Side-chain substitutions in a minibinder for 6-carboxy-5,6,7,8-tetrahydropterin synthase

The site on this Terrabacteria group enzyme poses a mixed chemical problem. A leucine and a tyrosine offer nonpolar surface, but they lie among histidines, charged side chains and exposed backbone, which are costly to bury without hydrogen-bond partners. All structures and binding outcomes here are predictions, with no experimental measurements behind them.

Target sequence: MSSNQEEIPEIKKTESNSETWIIGKEFRFEASHQLPNHDGKCARLHGHSWRGVIYVSGNELVNSGGKQGMIMDYGDIKKHLKPLLDDYLDHYHLNETTGLVNPTSEAIAKWIYEQLENKIPGLVAVRIDETCTSQCIYSKGKNNFLIL

Starting minibinder, 93 residues: MEERIEEVIKRLEKVIDTDKERMIELLEEVLDFMKRMDEINQSYAVQGENYSIVIMKYGIVMWDKKYRILWKSSAENHEELVEALEDLINKLR

The two are predicted to dock like this:
């Protein structure tokens, strides 16, 4: 008989005991950029007071020592982020310092993620707010990350 | 008021590289407009051949033609931004 119905194992523990925390470290920088392919005023030099968030996820809390009860110390996130702010982002022209030809919010978010992804375990997303009413979230791979 | 600042910015771009005293006078006009406002809602960029100045909601920077920082200041609010512009003007004198 050629029936290919396989019984799917239905006896598994539920995922209801699985926990996930997401923490965010907010940062700011003042920077200019130019979007050379834009057909409006963004092709000219202009600046923004940018805001961003580094999001880190984990499903286990540190259970001993000075970081007990945390996914990760916010200071450790800041430690890796600070060289990017000091040397590339804050009070700079992003086209020059990042080497991005077209530094949209999307490109900047991706650039920051790529600088941090091998330094911050559990990094899941970078958010960049170009203005108080616009934001971009970059995440890599198959992250099902809901940020509201 | 921001349209008025944009008009001054256009004049600033014509003199930033060549006429320091006129640049300072025009920056003082921008300062006077900003003092009458509660906040700015956009940046203002003066792009010259040799110098650039960008005024953003929470900071001001001046660069040379290679975008190296000649002067900068951060601000937490509009009053500090106004003070930052005044400080830049004083440094340029």
């Amino acid at each position: 008989m050629s029936s290919n119905q396989e019984e799917i194992p239905e006896i598994k523990k539920t995922e209801s005991n699985s926990e996930t925390w997401i923490i965010g470290k907010e940062f700011r920088f003042e920077a200019s950029h130019q979007l050379p392919n834009h057909d409006g005023k963004c092709a000219r030099l202009h600046g923004h007071s940018w805001r961003g968030v580094i999001y880190v996820s984990g499903n286990e809390l540190v259970n001993s020592g000075g970081k007990q009860g945390m996914i990760m110390d916010y200071g450790d996130i800041k430690k890796h982020l600070k060289p990017l702010l000091d040397d590339y982002l804050d009070h700079y022209h992003l086209n020059e310092t990042t080497g991005l030809v077209n530094p949209t919010s999307e490109a900047i978010a991706k650039w920051i993620y790529e600088q941090l992804e091998n330094k911050i375990p559990g990094l899941v997303a970078v958010r960049i707010d170009e203005t108080c009413t616009s934001q971009c979230i970059y995440s890599k791979g198959k992250n099902n990350f809901l940020i509201l | 008021m921001e349209e008025r600042i944009e008009e001054v910015i256009k004049r600033l771009e014509k003199v930033i590289d060549t006429d320091k005293e006129r640049m300072i006078e025009l920056l003082e006009e921008v300062l006077d407009f900003m003092k009458r406002m509660d906040e700015i809602n956009q940046s203002y960029a003066v792009q010259g051949e040799n110098y650039s100045i960008v005024i953003m909601k929470y900071g001001i920077v001046m660069w040379d033609k290679k975008y190296r920082i000649l002067w900068k200041s951060s601000a937490e609010n509009h009053e500090e931004l106004v003070e930052a512009l005044e400080d830049l003007i004083n440094k340029l004198r």

In the starting model, binder A45, Q47 and V54 surround target L45, while binder M56 covers target E30, A31, G47 and H48. Binder W63 lies against target S32, L45, Y92 and H93, with V61, Y67, I69, K72 and S73 also lining the target's H91–H93 loop. Binder E13 forms a salt bridge with target R44. Every substitution is in the binder, and each candidate is made from and compared with the working design, the best so far.

Candidate 1. It is S74W that is being evaluated, and the result is predicted to bind about as tightly as the working design. On strand 4, serine only grazes target H91, whereas tryptophan spreads over R28, F29, E30, D90 and H91 and hydrogen-bonds to D90. The added contact brings no clear benefit, so S74 stays.

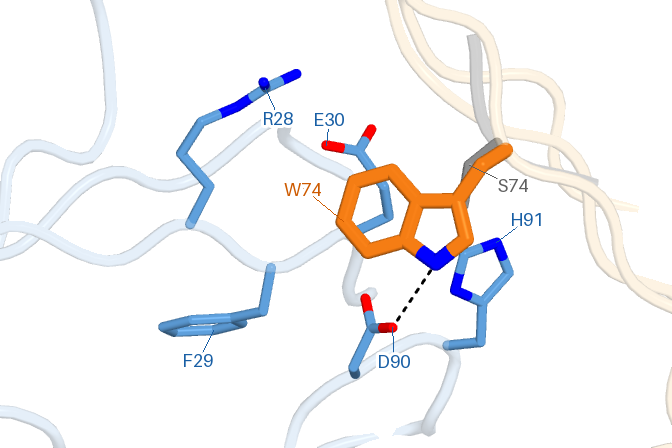
S74W near target R28, F29, E30, D90 and H91, with the old side chain gray, the new one orange and target residues blue. The close-ups each come from a single predicted structure, whose polar contacts are dashed; the text goes by what most predictions agree on, which may be fewer bonds.

Candidate 2. Q47F with V61S appears, in the model, to compromise binding severely. Binder Q47 on strand 1 normally rests against target L45, and V61 on strand 3 against target H91. The candidate cannot be placed reliably. Crowding by phenylalanine or loss of valine's nonpolar surface could be responsible, and neither is kept.

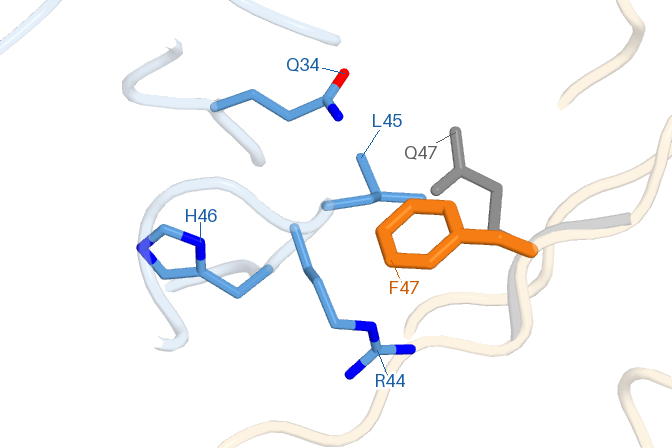
Q47F overlaid on the working design's pose, near target Q34, R44, L45 and H46.

Candidate 3. The M56Q, G59L mutant should bind far less avidly, by prediction, and has no dependable docked arrangement. Glutamine puts a polar amide where strand 2 covers target A31 and G47, and leucine adds bulk where glycine skims target E30 and H91. Either could do the damage, and both are dropped.

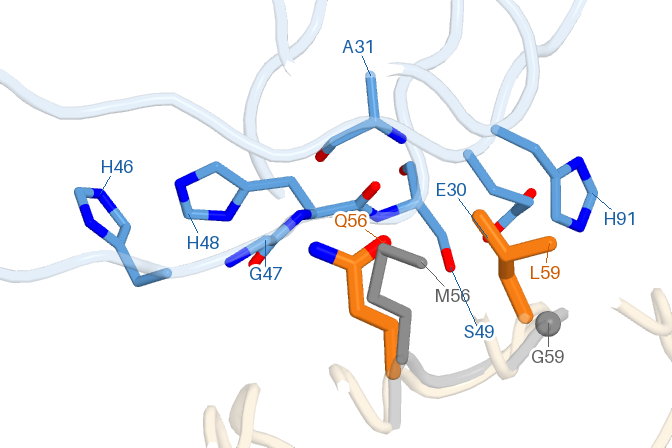
M56Q and G59L overlaid on the working design's pose, near target E30, A31, G47, H48 and H91.

Candidate 4. Here Q42A and E76M are evaluated, and predicted binding is about unchanged. Both are loop positions. Alanine gives up a marginal contact with target K41, and position 76 has no lasting contact before or after. Their peripheral location probably explains the result, and neither is adopted.

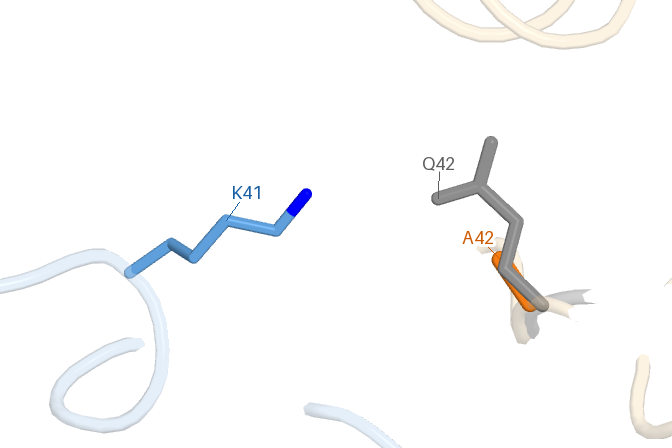
Q42A near target K41.

Candidate 5. In the calculation, E13D with Y58W appears to weaken binding. The shorter aspartate on helix 1 loses the salt bridge to target R44. Loop residue 58 keeps its contact and backbone hydrogen bond with target S49, and as tryptophan it also reaches R28 and E30, bonding to E30 through the backbone. The lost ion pair may outweigh these gains, but the effects are not separated. The pair is discarded.

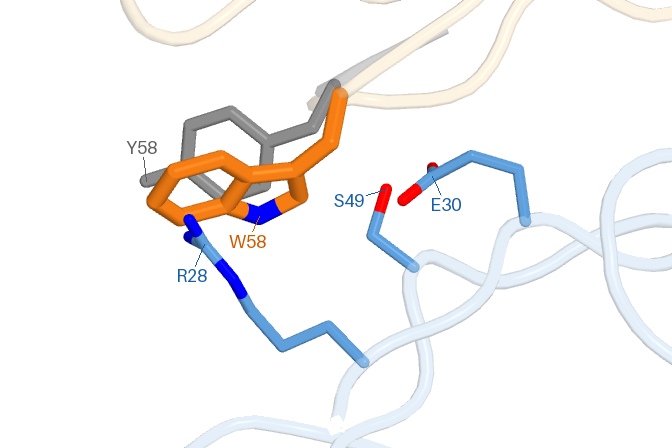
Y58W near target R28, E30 and S49.

Candidate 6. The S43T, A45I mutant is expected to bind far less avidly, and its placement is uncertain. In the working design, loop residue S43 hydrogen-bonds to the backbone of target G47, and A45 on strand 1 meets target L45. Both replacements are larger and beta-branched, which may obstruct a close approach. The small residues stay.

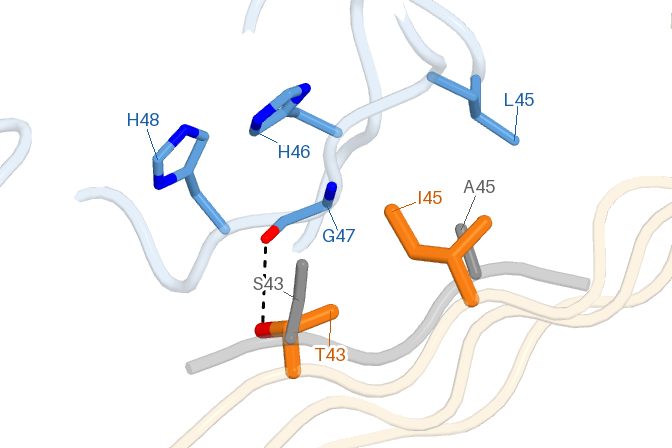
A45I and S43T near target L45, H46, G47 and H48.

Candidate 7. S74A is evaluated next, and gives a looser predicted binder. Alanine brushes target H91 much as serine does, but binder V61 loses contact with H91, and W63 with target L45. A subtle shift in seating is possible, though the contacts at 74 do not explain why tryptophan is tolerated and alanine is not. Serine remains.

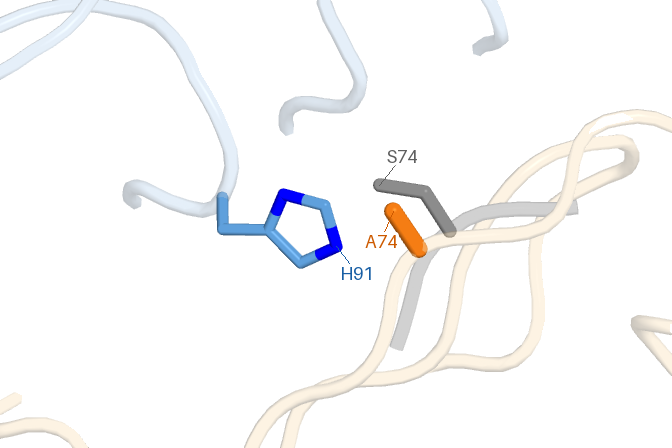
S74A near target H91.

Candidate 8. As modelled, Y67M appears to compromise binding heavily. Methionine in this loop still meets target H93 and also reaches E96. However, binder V61 leaves target H91, while W63 loses both target L45 and its hydrogen bond to the H91 backbone. The tyrosine ring may brace its neighbours in a way a flexible chain cannot, and it is retained.

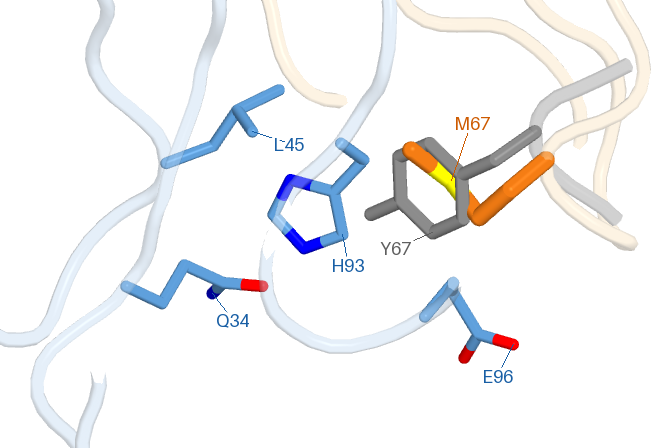
Y67M near target Q34, L45, H93 and E96.

Candidate 9. The M56F, K91F mutant should bind more avidly, according to the prediction. Phenylalanine 56 covers target E30, A31 and G47 but not H48, and binder V54 loses contact with target L45. A rigid ring plausibly suits this flat stretch of strand. Binder position 91, on helix 3, has no persistent target contact in either form, so 56 is the likelier contributor, though it is not isolated. This candidate becomes the working design.

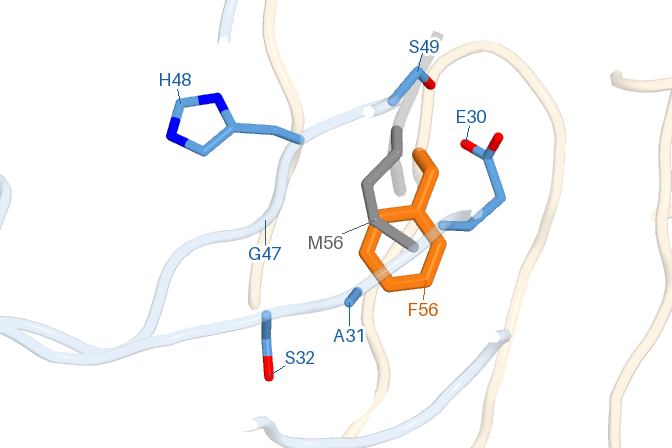
M56F near target E30, A31, G47 and H48.

Candidate 10. With F56R and Y58R under evaluation, the result is a much looser predicted binder with no trustworthy pose. Both rings contact target E30 in the working design, and Y58 also meets S49. Arginine might pair with that glutamate, but removing two aromatic surfaces and adding charge near target R28 may cost more. Both rings stay.

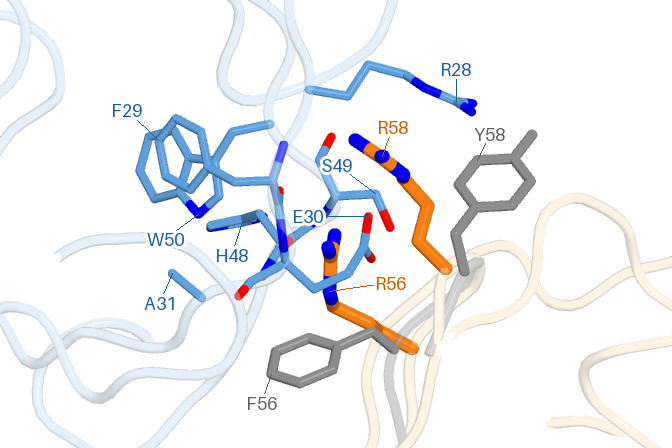
F56R and Y58R overlaid on the working design's pose, near target R28, E30, A31 and S49.

Candidate 11. F56H alone appears to undermine computed binding badly, leaving the complex ill-defined. Histidine is flat like phenylalanine, but smaller and polar. The patch over target E30, A31 and G47 therefore seems to need more than a ring, probably a broad nonpolar face. F56 is kept.

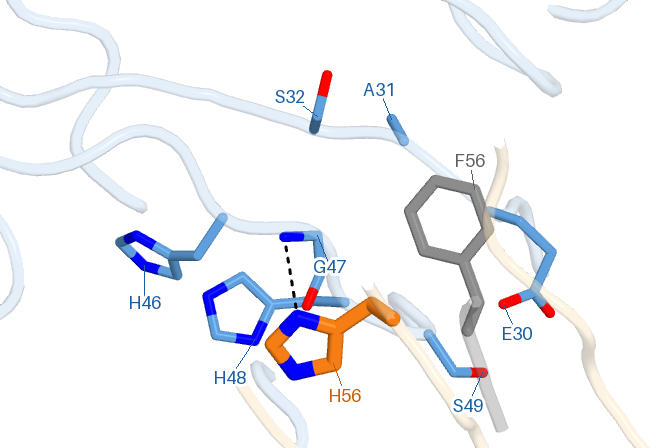
F56H near target E30, A31 and G47.

Candidate 12. The F56L, G59L mutant is predicted to bind far less avidly, again without a settled position. Leucine 56 is nonpolar but may cover target A31 and G47 poorly. Since G59L also features in candidate 3, crowding beside target E30 and H91 could account for both results. Neither leucine is adopted.

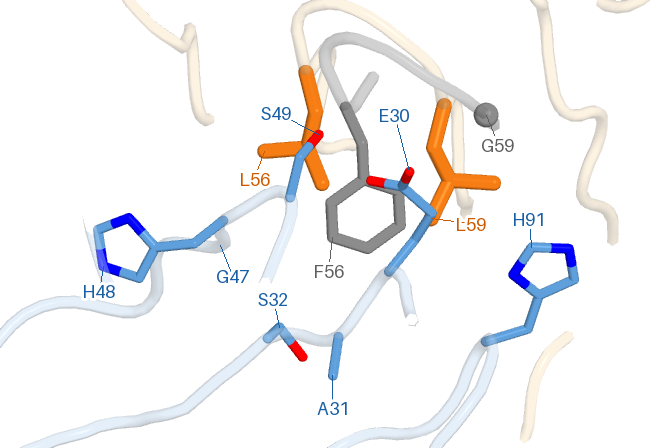
F56L and G59L near target E30, A31, G47 and H91.

Candidate 13. It is S43G with F56M that is evaluated, and predicted binding is much looser. Methionine restores contact with target H48, and binder V54 regains target L45. Glycine 43, however, loses the hydrogen bond to the backbone of target G47 and scarcely reaches it. Losing this anchor may compound the return to methionine, and the working design stands.

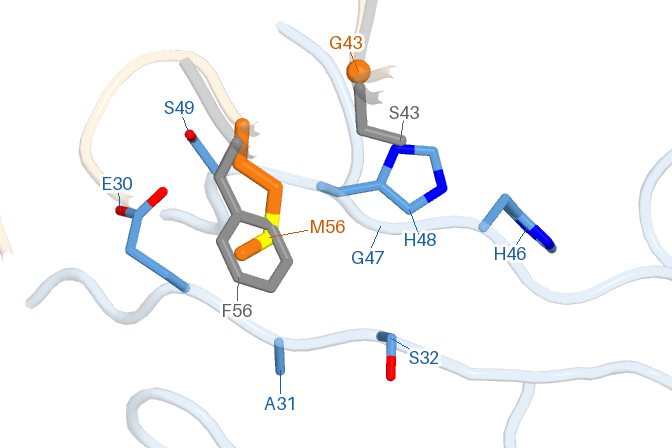
F56M and S43G near target E30, A31, G47 and H48.

Candidate 14. In the model, K57R with Y67T appears to compromise binding greatly. Loop residue 57 stays at the fringe of target E30 and S49, and threonine 67 touches target H93 and E96 just as tyrosine does in the working design. These contacts do not explain the drop. Neither substitution is carried forward.

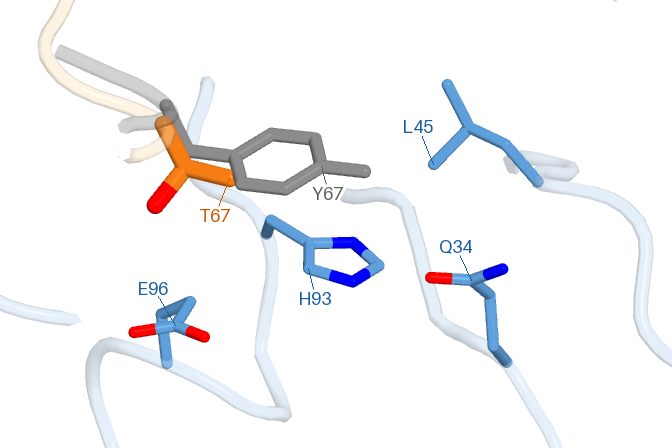
Y67T near target Q34, L45, H93 and E96.

Candidate 15. The single Y67T mutant is expected to bind far less avidly, this time with no reliable pose. Threonine alone is thus enough for a large predicted loss. Together with Y67M, this suggests that the surface beside target H93 needs tyrosine's ring, or its reach combined with rigidity. Y67 stays.

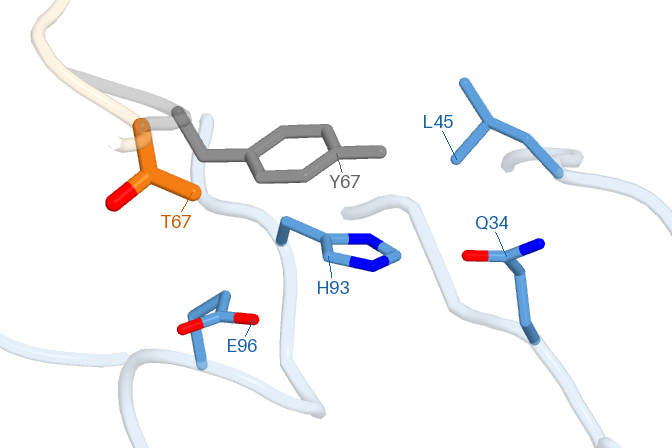
Y67T on its own, near target Q34, L45, H93 and E96.

Candidate 16. A45M is evaluated by itself and gives a far looser predicted binder that the model cannot dock convincingly. Binder A45 sits directly against target L45, and even flexible methionine appears too large. The same crowding could explain the isoleucine in candidate 6. Alanine is retained.

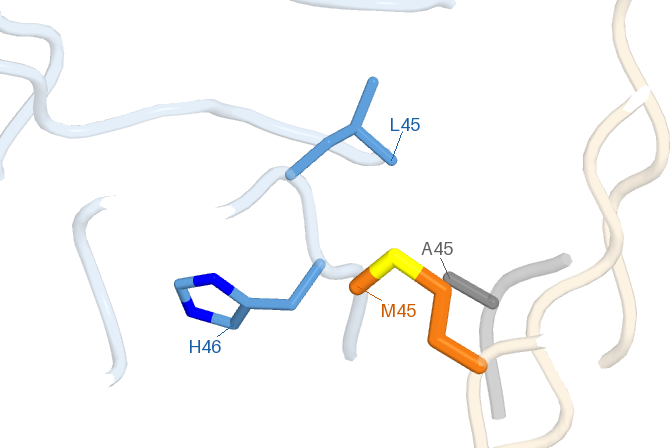
A45M near target L45 and H46.

Candidate 17. By prediction, W63Y appears to boost binding. Tyrosine on strand 3 gives up tryptophan's packing with target L45 and H91 but stays against S32, Y92 and H93. It keeps the hydrogen bond to the H91 backbone and adds bonds to S32 and the Y92 and H93 backbone. Binder V54 and Y67 now meet target L45, and Q47 bonds to its backbone. A smaller ring with a hydroxyl probably satisfies this polar pocket better and lets its neighbours close in. This becomes the working design.

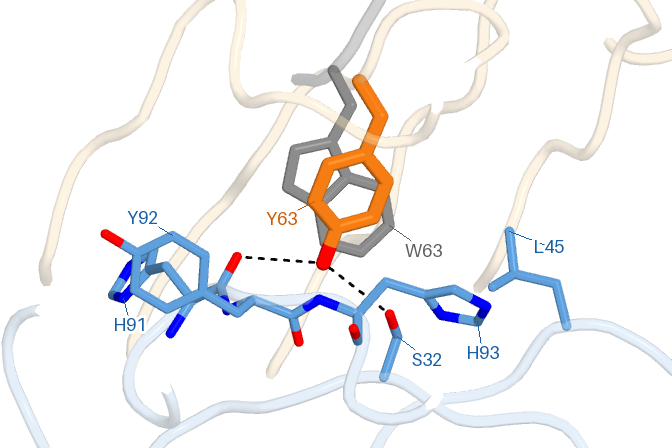
W63Y near target S32, L45, H91, Y92 and H93.

Candidate 18. The E13N, K66R mutant should bind much as the working design does, in the prediction. Asparagine loses the salt bridge to target R44, while loop residue 66 remains only marginally in touch with target E96. The ion pair thus looks dispensable here, which cautions against blaming it alone for candidate 5. Neither substitution is kept.

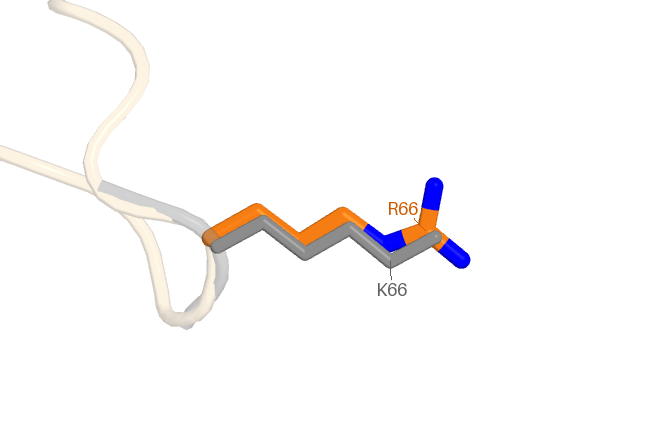
K66R, with no target residue close enough to be drawn.

The best design overall is candidate 17, carrying M56F, W63Y and K91F. It is predicted to bind far better than the starting design, and its interface is modelled with confidence.

Final sequence: MEERIEEVIKRLEKVIDTDKERMIELLEEVLDFMKRMDEINQSYAVQGENYSIVIFKYGIVMYDKKYRILWKSSAENHEELVEALEDLINFLR

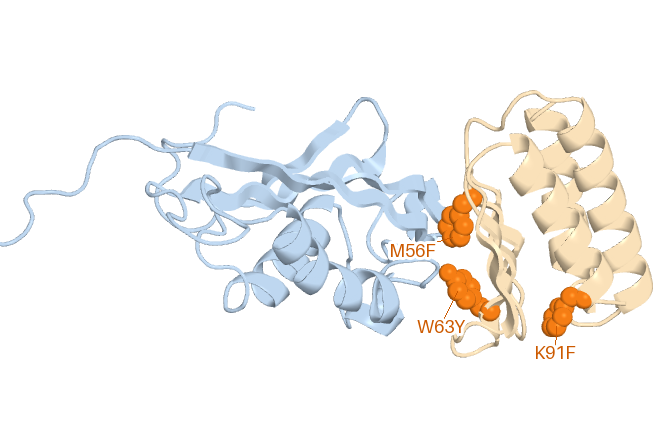
The final complex, with the target pale blue, the binder pale orange and the side chains that differ from the start as orange spheres.

For this target, the predictions favor a broad nonpolar ring at binder 56 over target E30, A31 and G47, and tyrosine at 63, where it can hydrogen-bond to target S32 and the H91–H93 backbone. They favor tyrosine at 67 beside target L45 and H93, and a small alanine at 45 against target L45. Binder S43, Q47, Y58, G59 and V61 are best left in place, although the evidence comes only from paired substitutions. Binder V54 completes the contact with target L45, and I69, K72 and S73 line target H91, but none of these is varied.

The predictions disfavor polar residues at 56, bulk at 45, methionine or threonine at 67, and alanine at 74. Extra contact at the rim and the salt bridge to target R44 seem to matter less than a close fit and satisfied backbone groups at the centre.